Student: The target is the RRM domain of human RNA exonuclease 5: GSIYLSGVSETFKEQLLQEPRLFLGLEAVILPKDLKSGKQKKYCFLKFKSFGSAQQALNILTGKDWKLKGRHALTPRHLH

The starting nanobody, numbered sequentially along its chain, is: QVQLQESGGGLVQAGGSLRLSCAASEHTGIYYEVGWFRQAPGKEREFVAAIYIIGGTTYYADSVKGRFTISRDNAKRTQYLQMSSLKPEDTAVYYCAAMVKYDSEEPTIYRIYWGQGTQVTVSS

Structure prediction before any mutation:
């Protein structure tokens, strides 16, 4: 299962590594770039091992401690 | 594909030291951020330490600050966890993990890989 997140910081992936509730179920982090500038966009996709792991992550990341905006999303085709 | 292999675990008396290593397999065009986790019997796997490949910034769980040091040899694609002043509560299987990026991919994708684990047992 995948989730879409907006408002992510440049250190977001490092923060994920430090949070086992998020990191243990995590398979991939997808960070789109602006093709013209090459800069990282302020949104990302996270792929999790299961829908349950994705739902748990969404609850945590949109909750009071992280306060991000996010939703369930289709897994982007770039994940193999 | 990245394969991670931990080594350096074993039995040690309280107050002792161990150095764990995590080596990555040979592969092309890879950048990654690396960390150590541990899991004691009957407990959830927990964060221990991490090193960010750009800038070398390190992060530690409160329970290991001042006792454990993470470092990395980029040329050898190996990271190390130096553990000192070991306590019985440090007993666990220690896992390394890496977020791996391949330069040729668009969009940027970091994939998560785990090692198989190495046992650390600290006797009193």
């Amino acid at each position: 299962g995948s989730i879409y997140l907006s408002g992510v910081s440049e250190t977001f992936k490092e923060q994920l590594l430090q949070e086992p509730r998020l990191f243990l179920g995590l398979e991939a982090v997808i960070l789109p770039k602006d093709l013209k500038s090459g800069k990282q966009k302020k949104y990302c996709f996270l792929k999790f091992k299961s829908f349950g792991s994705a739902q748990q992550a969404l609850n945590i990341l949109t909750g009071k401690d992280w306060k991000l905006k996010g939703r369930h999303a289709l897994t982007p085709r770039h994940l193999h | 594909q990245v394969q991670l292999q931990e080594s350096g675990g074993g039995l040690v008396q309280a107050g002792g030291s161990l150095r764990l290593s995590c080596a990555a397999s040979e592969h092309t065009g890879i950048y990654y951020e690396v960390g150590w986790f541990r899991q004691a019997p009957g407990k959830e796997r927990e964060f221990v330490a991490a090193i960010y490949i750009i800038g070398g910034t390190t992060y530690y769980a409160d329970s290991v600050k001042g006792r454990f040091t993470i470092s990395r040899d980029n040329a050898k694609r190996t990271q190390y966890l130096q553990m000192s002043s070991l306590k019985p509560e440090d007993t666990a299987v220690y896992y390394c993990a890496a977020m791996v990026k391949y330069d040729s991919e668009e969009p940027t994708i970091y994939r998560i890989y785990w090692g198989q684990g190495t046992q650390v047992t600290v006797s009193s």

Tutor: All structures and binding outcomes here are predicted from computed complexes, not measured.

Student: In the first trial, is this binder improved by Y110→F?

Tutor: It appears not; predicted binding worsens. This CDR3 residue still rests against target K13 and L31 and keeps its backbone hydrogen bond with V29. However, binder E33 loses its salt bridge to target K13, and binder M99 leaves target F23. The tyrosine hydroxyl may help organize that neighborhood.

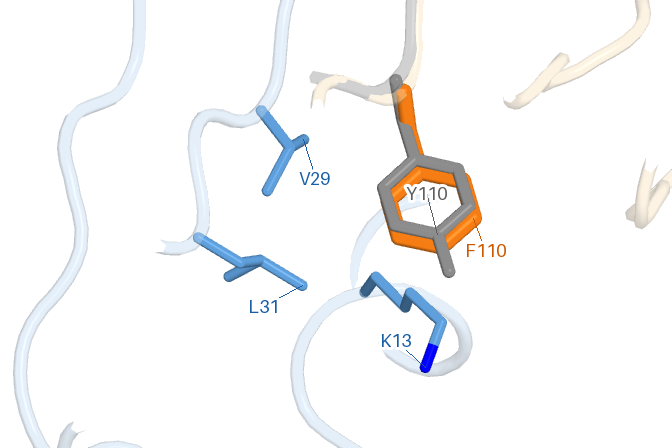
Y110→F, with the old side chain gray, the new one orange, and target K13, V29 and L31 blue. Throughout, dashed lines are the polar contacts of just the one model drawn; the text counts only contacts that most of the models share.

Student: Could Y59→S give the binder a tighter hold on the target?

Tutor: Yes, a tighter hold is predicted. In CDR2, a ring lying against target Q18 gives way to a small hydroxyl group that hydrogen-bonds to it, which may suit the polar glutamine. Binder Y32, E33 and I112 also gain contacts with target K13, L17 and A28, respectively. The mutation is kept.

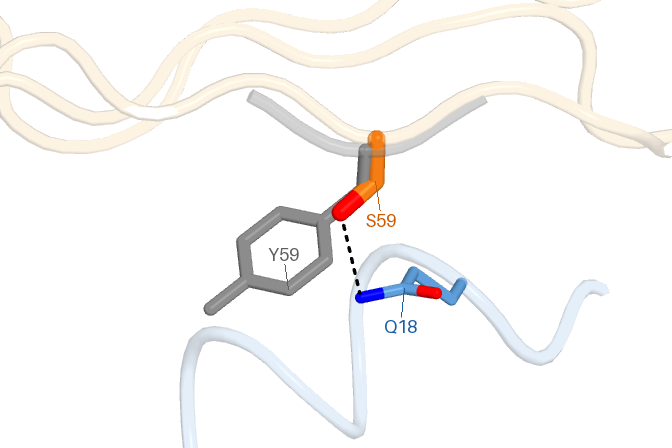
Y59→S beside target Q18.

Student: How would binding shift if the binder took on I112→L?

Tutor: It is predicted to weaken, so I112 stays. Either residue at this CDR3 position touches target F23, L26, E27 and A28 and bonds to the E27 backbone. Isoleucine's branching may fit better, but the contacts don't explain the loss.

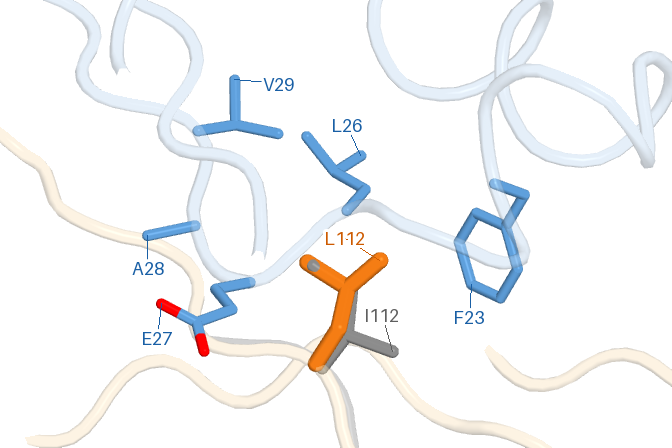
I112→L among target F23, L26, E27, A28 and V29.

Student: Does V34→W/A50→M undermine what the best design so far already does well?

Tutor: Yes, the prediction is that it does. Methionine in CDR2 reaches target L17, which alanine only grazed, but the CDR1 tryptophan finds no lasting partner on the target. Binder Y32 and E33 both stop packing against target K13, perhaps because the bulky ring disturbs their loop.

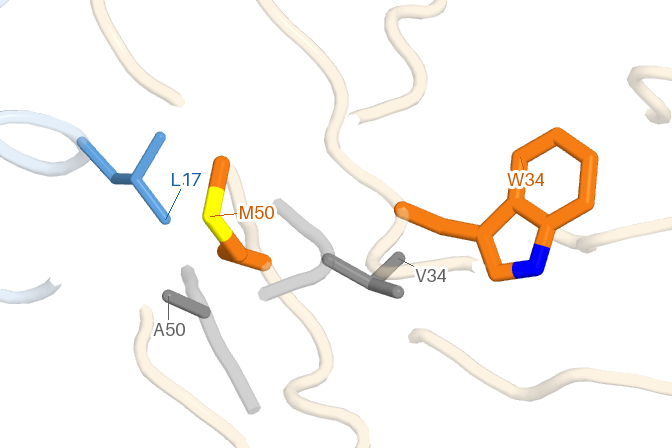
V34→W/A50→M with target L17.

Student: Is Y32→E/S59→I/E105→S/R111→I expected to enhance or reduce affinity?

Tutor: It is expected to reduce it sharply. Binder position 32, in CDR1, loses its contact with target K13, and isoleucine cannot make serine's hydrogen bond to target Q18. Binder E33's salt bridge goes too. In CDR3, positions 105 and 111 have little or no contact either way. No single mutation can be blamed.

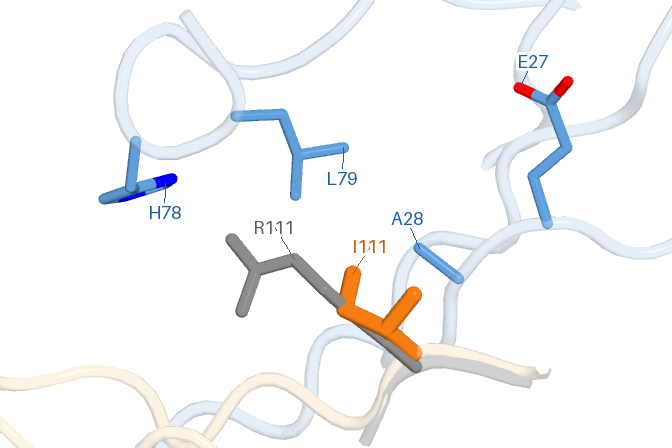
R111→I near target E27, A28, H78 and L79.

Student: Tell me what Y31→I/P107→A does to affinity for the target.

Tutor: It raises predicted affinity, and both mutations carry forward. Binder position 31 stays off the target, while alanine in CDR3 gives up proline's close fit against target I30, P32 and H78. The gains lie elsewhere: binder Y32 hydrogen-bonds to target E14, and binder D103 forms a salt bridge with target K33. Binder E33 loses its bridge to target K13 but also escapes the like charge of E14. The loops may be settling differently, through either mutation.

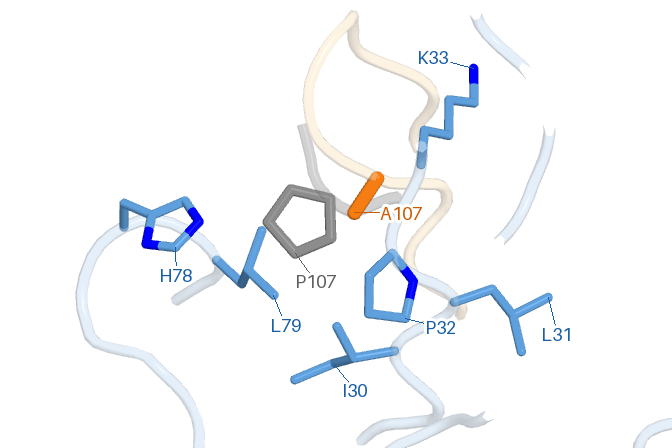
P107→A with target I30, L31, P32, K33, H78 and L79.

Student: Is the binder improved by Y32→N/Y52→K/E106→F/T108→Y?

Tutor: It appears not; predicted binding hardly changes. Binder N32 loses the tyrosine's contacts with target K13 and E14, while binder K52 trades a hydrogen bond to E14's backbone for a salt bridge. In CDR3, F106 adds target L35, and Y108 bonds to target G38 instead of Q40. Gains and losses may cancel, and the set is dropped.

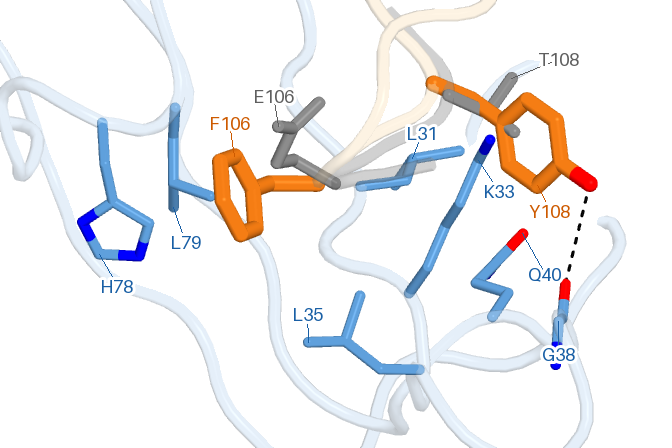
E106→F/T108→Y with target L31, K33, L35, G38, Q40 and H78.

Student: Could A50→F/Y110→N tighten the binder's hold?

Tutor: No, the modelled hold is far looser. Binder F50 gains contact with target L17. Asparagine at 110 hydrogen-bonds to the backbone of target V29 but loses the ring's packing against V29 and L31, and binder Y32 lets go of target E14. Uncovering that hydrophobic patch is a plausible cost, although crowding from F50 could contribute.

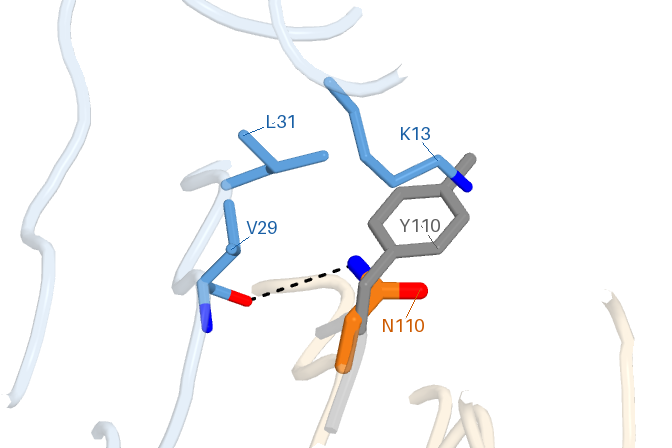
Y110→N beside target K13, V29 and L31.

Student: How would binding shift with S59→H/R111→L?

Tutor: It is not expected to shift much, and neither mutation is kept. Histidine settles against target Q18 and leucine against target A28, where their predecessors only brushed past. Binder E106 meanwhile loses target H78. Closer contact alone need not make a better design.

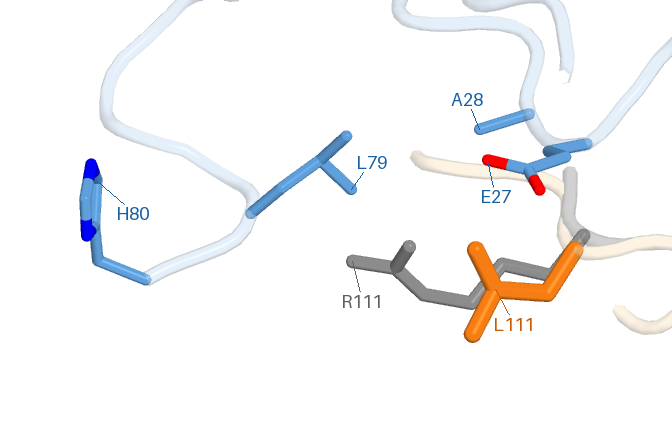
R111→L near target E27, A28, L79 and H80.

Student: Does G35→A/T108→L/R111→L/I112→H undermine the best design so far?

Tutor: Yes, predicted binding falls steeply. Binder A35 just reaches target F23, binder L111 meets target A28, and binder L108 forfeits the hydrogen bond to target Q40. Histidine at 112 adds bonds to the backbone of target F23 and L26, but puts a polar ring in a greasy site. That mismatch may be costly, though this trial doesn't isolate it.

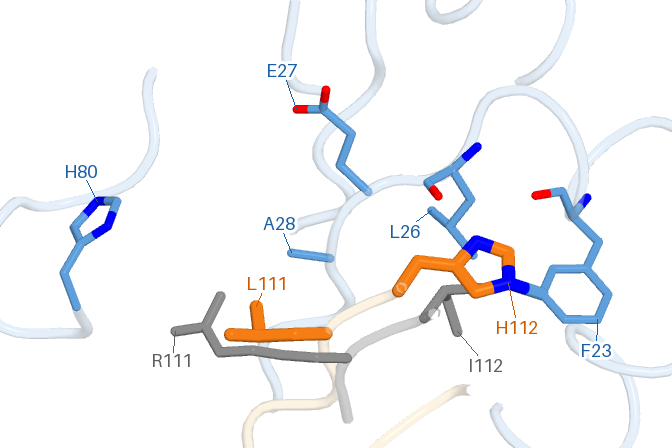
R111→L/I112→H with target F23, L26, E27, A28 and H80.

Student: Is E33→A/G55→T/S59→Y/V100→I expected to enhance or reduce affinity?

Tutor: It is expected to enhance it, and the whole set is kept. Alanine removes a CDR1 charge that had already lost its salt bridge, which may help near acidic target E14. Binder T55 skims E14, binder I100 stays clear of the target, and the restored Y59 lies against target Q18. Binder F47 gains target P20, while binder A50 and Y52 engage target L17. Credit can't be divided, and since serine beat tyrosine at 59 earlier, the reversal itself may not be helping.

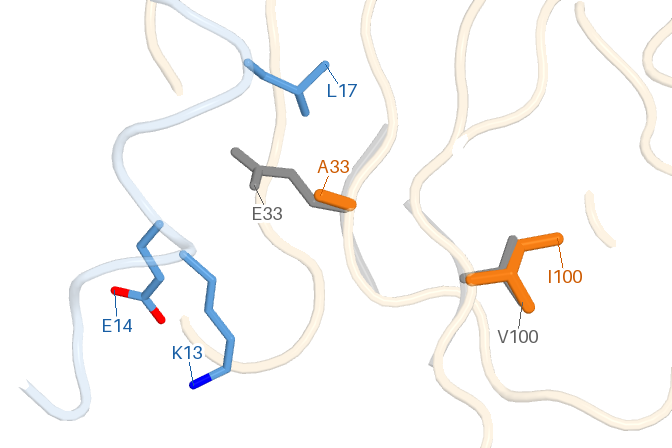
E33→A/V100→I with target K13, E14 and L17.

Student: Tell me what T55→S/Y110→F does to affinity.

Tutor: It leaves computed affinity about unchanged, so neither is adopted. Serine in CDR2 hydrogen-bonds to target E14, and phenylalanine preserves the contacts with target K13, V29 and L31. Y110→F hurt earlier; perhaps the hydroxyl matters less without binder E33, or perhaps serine compensates.

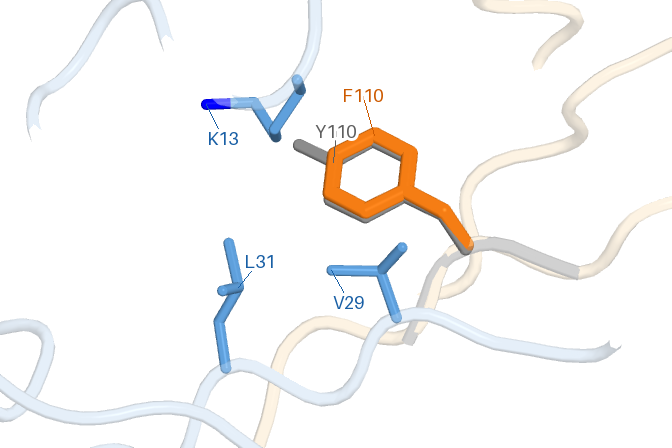
Y110→F against target K13, V29 and L31.

Student: Is the binder improved by Y52→L/Y59→R/D103→T/R111→K?

Tutor: It appears not; the prediction stays level, and the set is left behind. Binder L52 still touches target E14 but loses tyrosine's hydrogen bonds to E14, L17 and Q18. Binder T103 loses the salt bridge to target K33. Binder R59 maintains contact with target Q18, and binder K111 remains peripheral. The contacts don't explain why the losses cost so little.

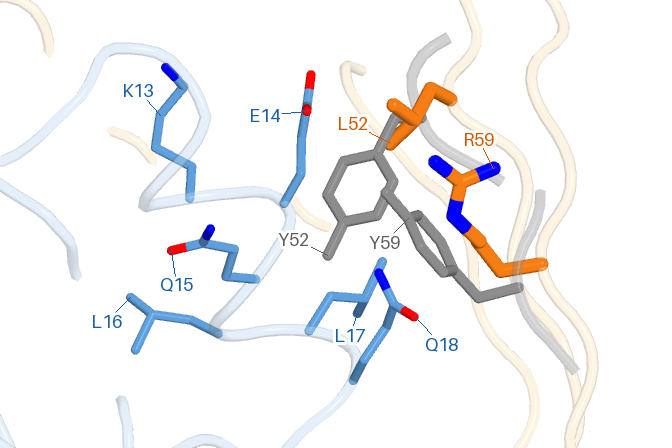
Y52→L/Y59→R along target K13 through Q18.

Student: Could S104→E give a tighter hold?

Tutor: No, the predicted hold stays similar, and serine remains. This CDR3 position bonds to target K33 through its backbone, which either residue can supply. The new charge forms no salt bridge, and binder T108 loses its bond to target Q40.

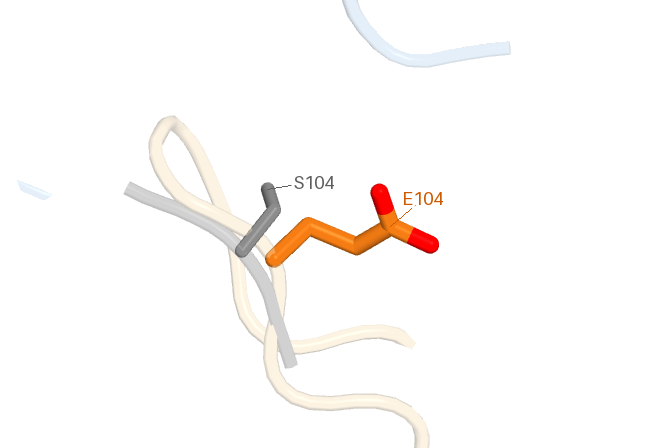
S104→E, with no target residue near enough to draw.

Student: How would binding shift with E106→F alone?

Tutor: It would probably not shift, according to the prediction, so E106 stays. The backbone bond to target K33 and the contact with H78 survive, and the ring adds target L35. The backbone may matter more here than the side chain.

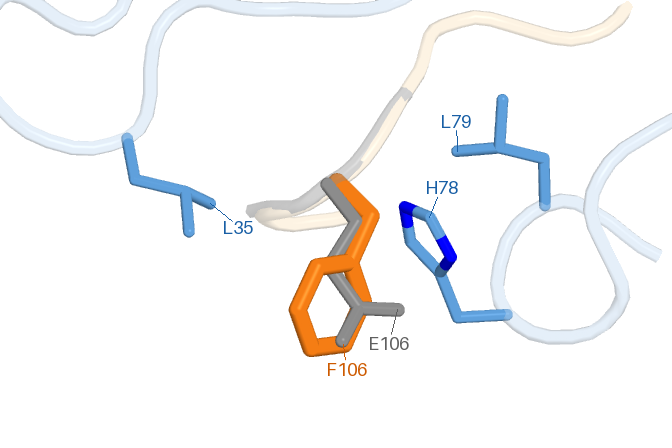
E106→F near target L35, H78 and L79.

Student: Does I54→G undermine the best design so far?

Tutor: No, it is predicted to keep pace, though it isn't adopted. Neither residue at this CDR2 position stays in touch with the target, which probably explains why the side chain is dispensable.

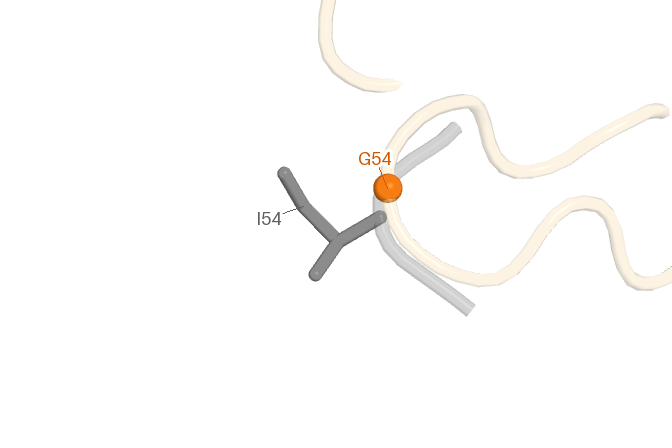
I54→G, with no target residue within drawing range.

Student: Is A107→V/Y110→F expected to enhance or reduce affinity?

Tutor: It is expected to do neither, and the pair isn't kept. Valine makes closer contact with target P32, while phenylalanine again covers target K13, V29 and L31. This fits the idea that the ring at 110 now matters more than its hydroxyl.

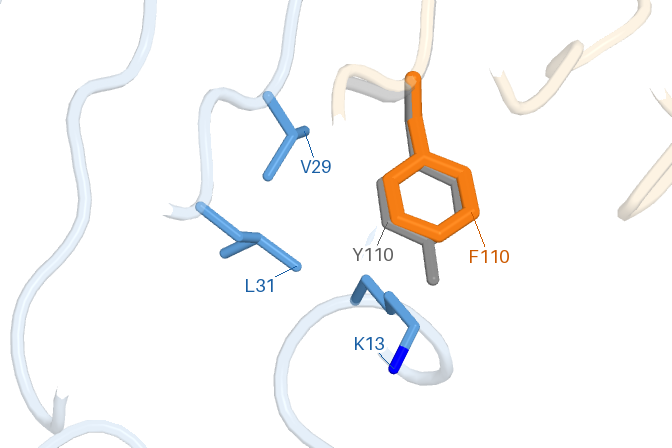
Y110→F with target K13, V29 and L31.

Student: Which design comes out best overall?

Tutor: The one carrying Y31→I/E33→A/G55→T/V100→I/P107→A, with position 59 back to tyrosine. It is predicted to bind far better than the starting design: QVQLQESGGGLVQAGGSLRLSCAASEHTGIIYAVGWFRQAPGKEREFVAAIYIITGTTYYADSVKGRFTISRDNAKRTQYLQMSSLKPEDTAVYYCAAMIKYDSEEATIYRIYWGQGTQVTVSS

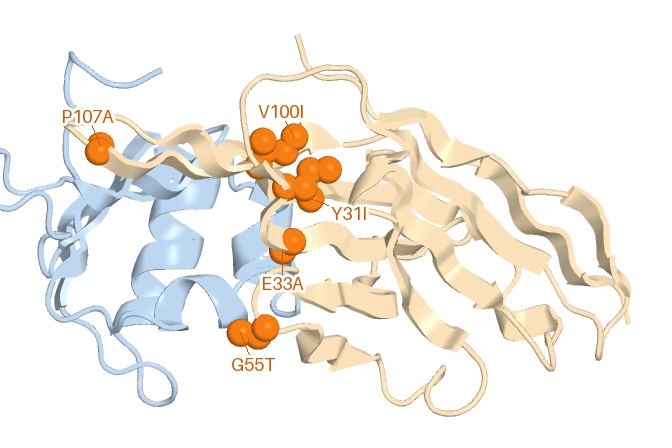
The final complex, with the target pale blue, the binder pale orange, and side chains that differ from the start as orange spheres.

Student: What does this target want from a binder?

Tutor: The predictions favor hydrophobic cover for target L17, P20, F23 and L24, supplied largely by framework F37, F47 and W114, with binder A50, A97 and M99. They also favor a CDR3 whose backbone pairs with the target's, joining binder positions 106, 108, 110 and 112 to target K33, L31, V29 and E27. Along that stretch, an aromatic ring suits 110, and isoleucine suits 112 better than even leucine.

Around target K13, E14 and Q18, binder tyrosines 32, 52 and 59 offer packing or hydrogen bonds, though each can be replaced in some combinations. The favored design has small, uncharged residues at 33 and 107, neither tested alone, while 54, 104 and 106 tolerate the changes tried. The predictions argue against polar replacements at 110 or 112 and bulky ones at 34 or 50, with the caution that those warnings come from combined mutations.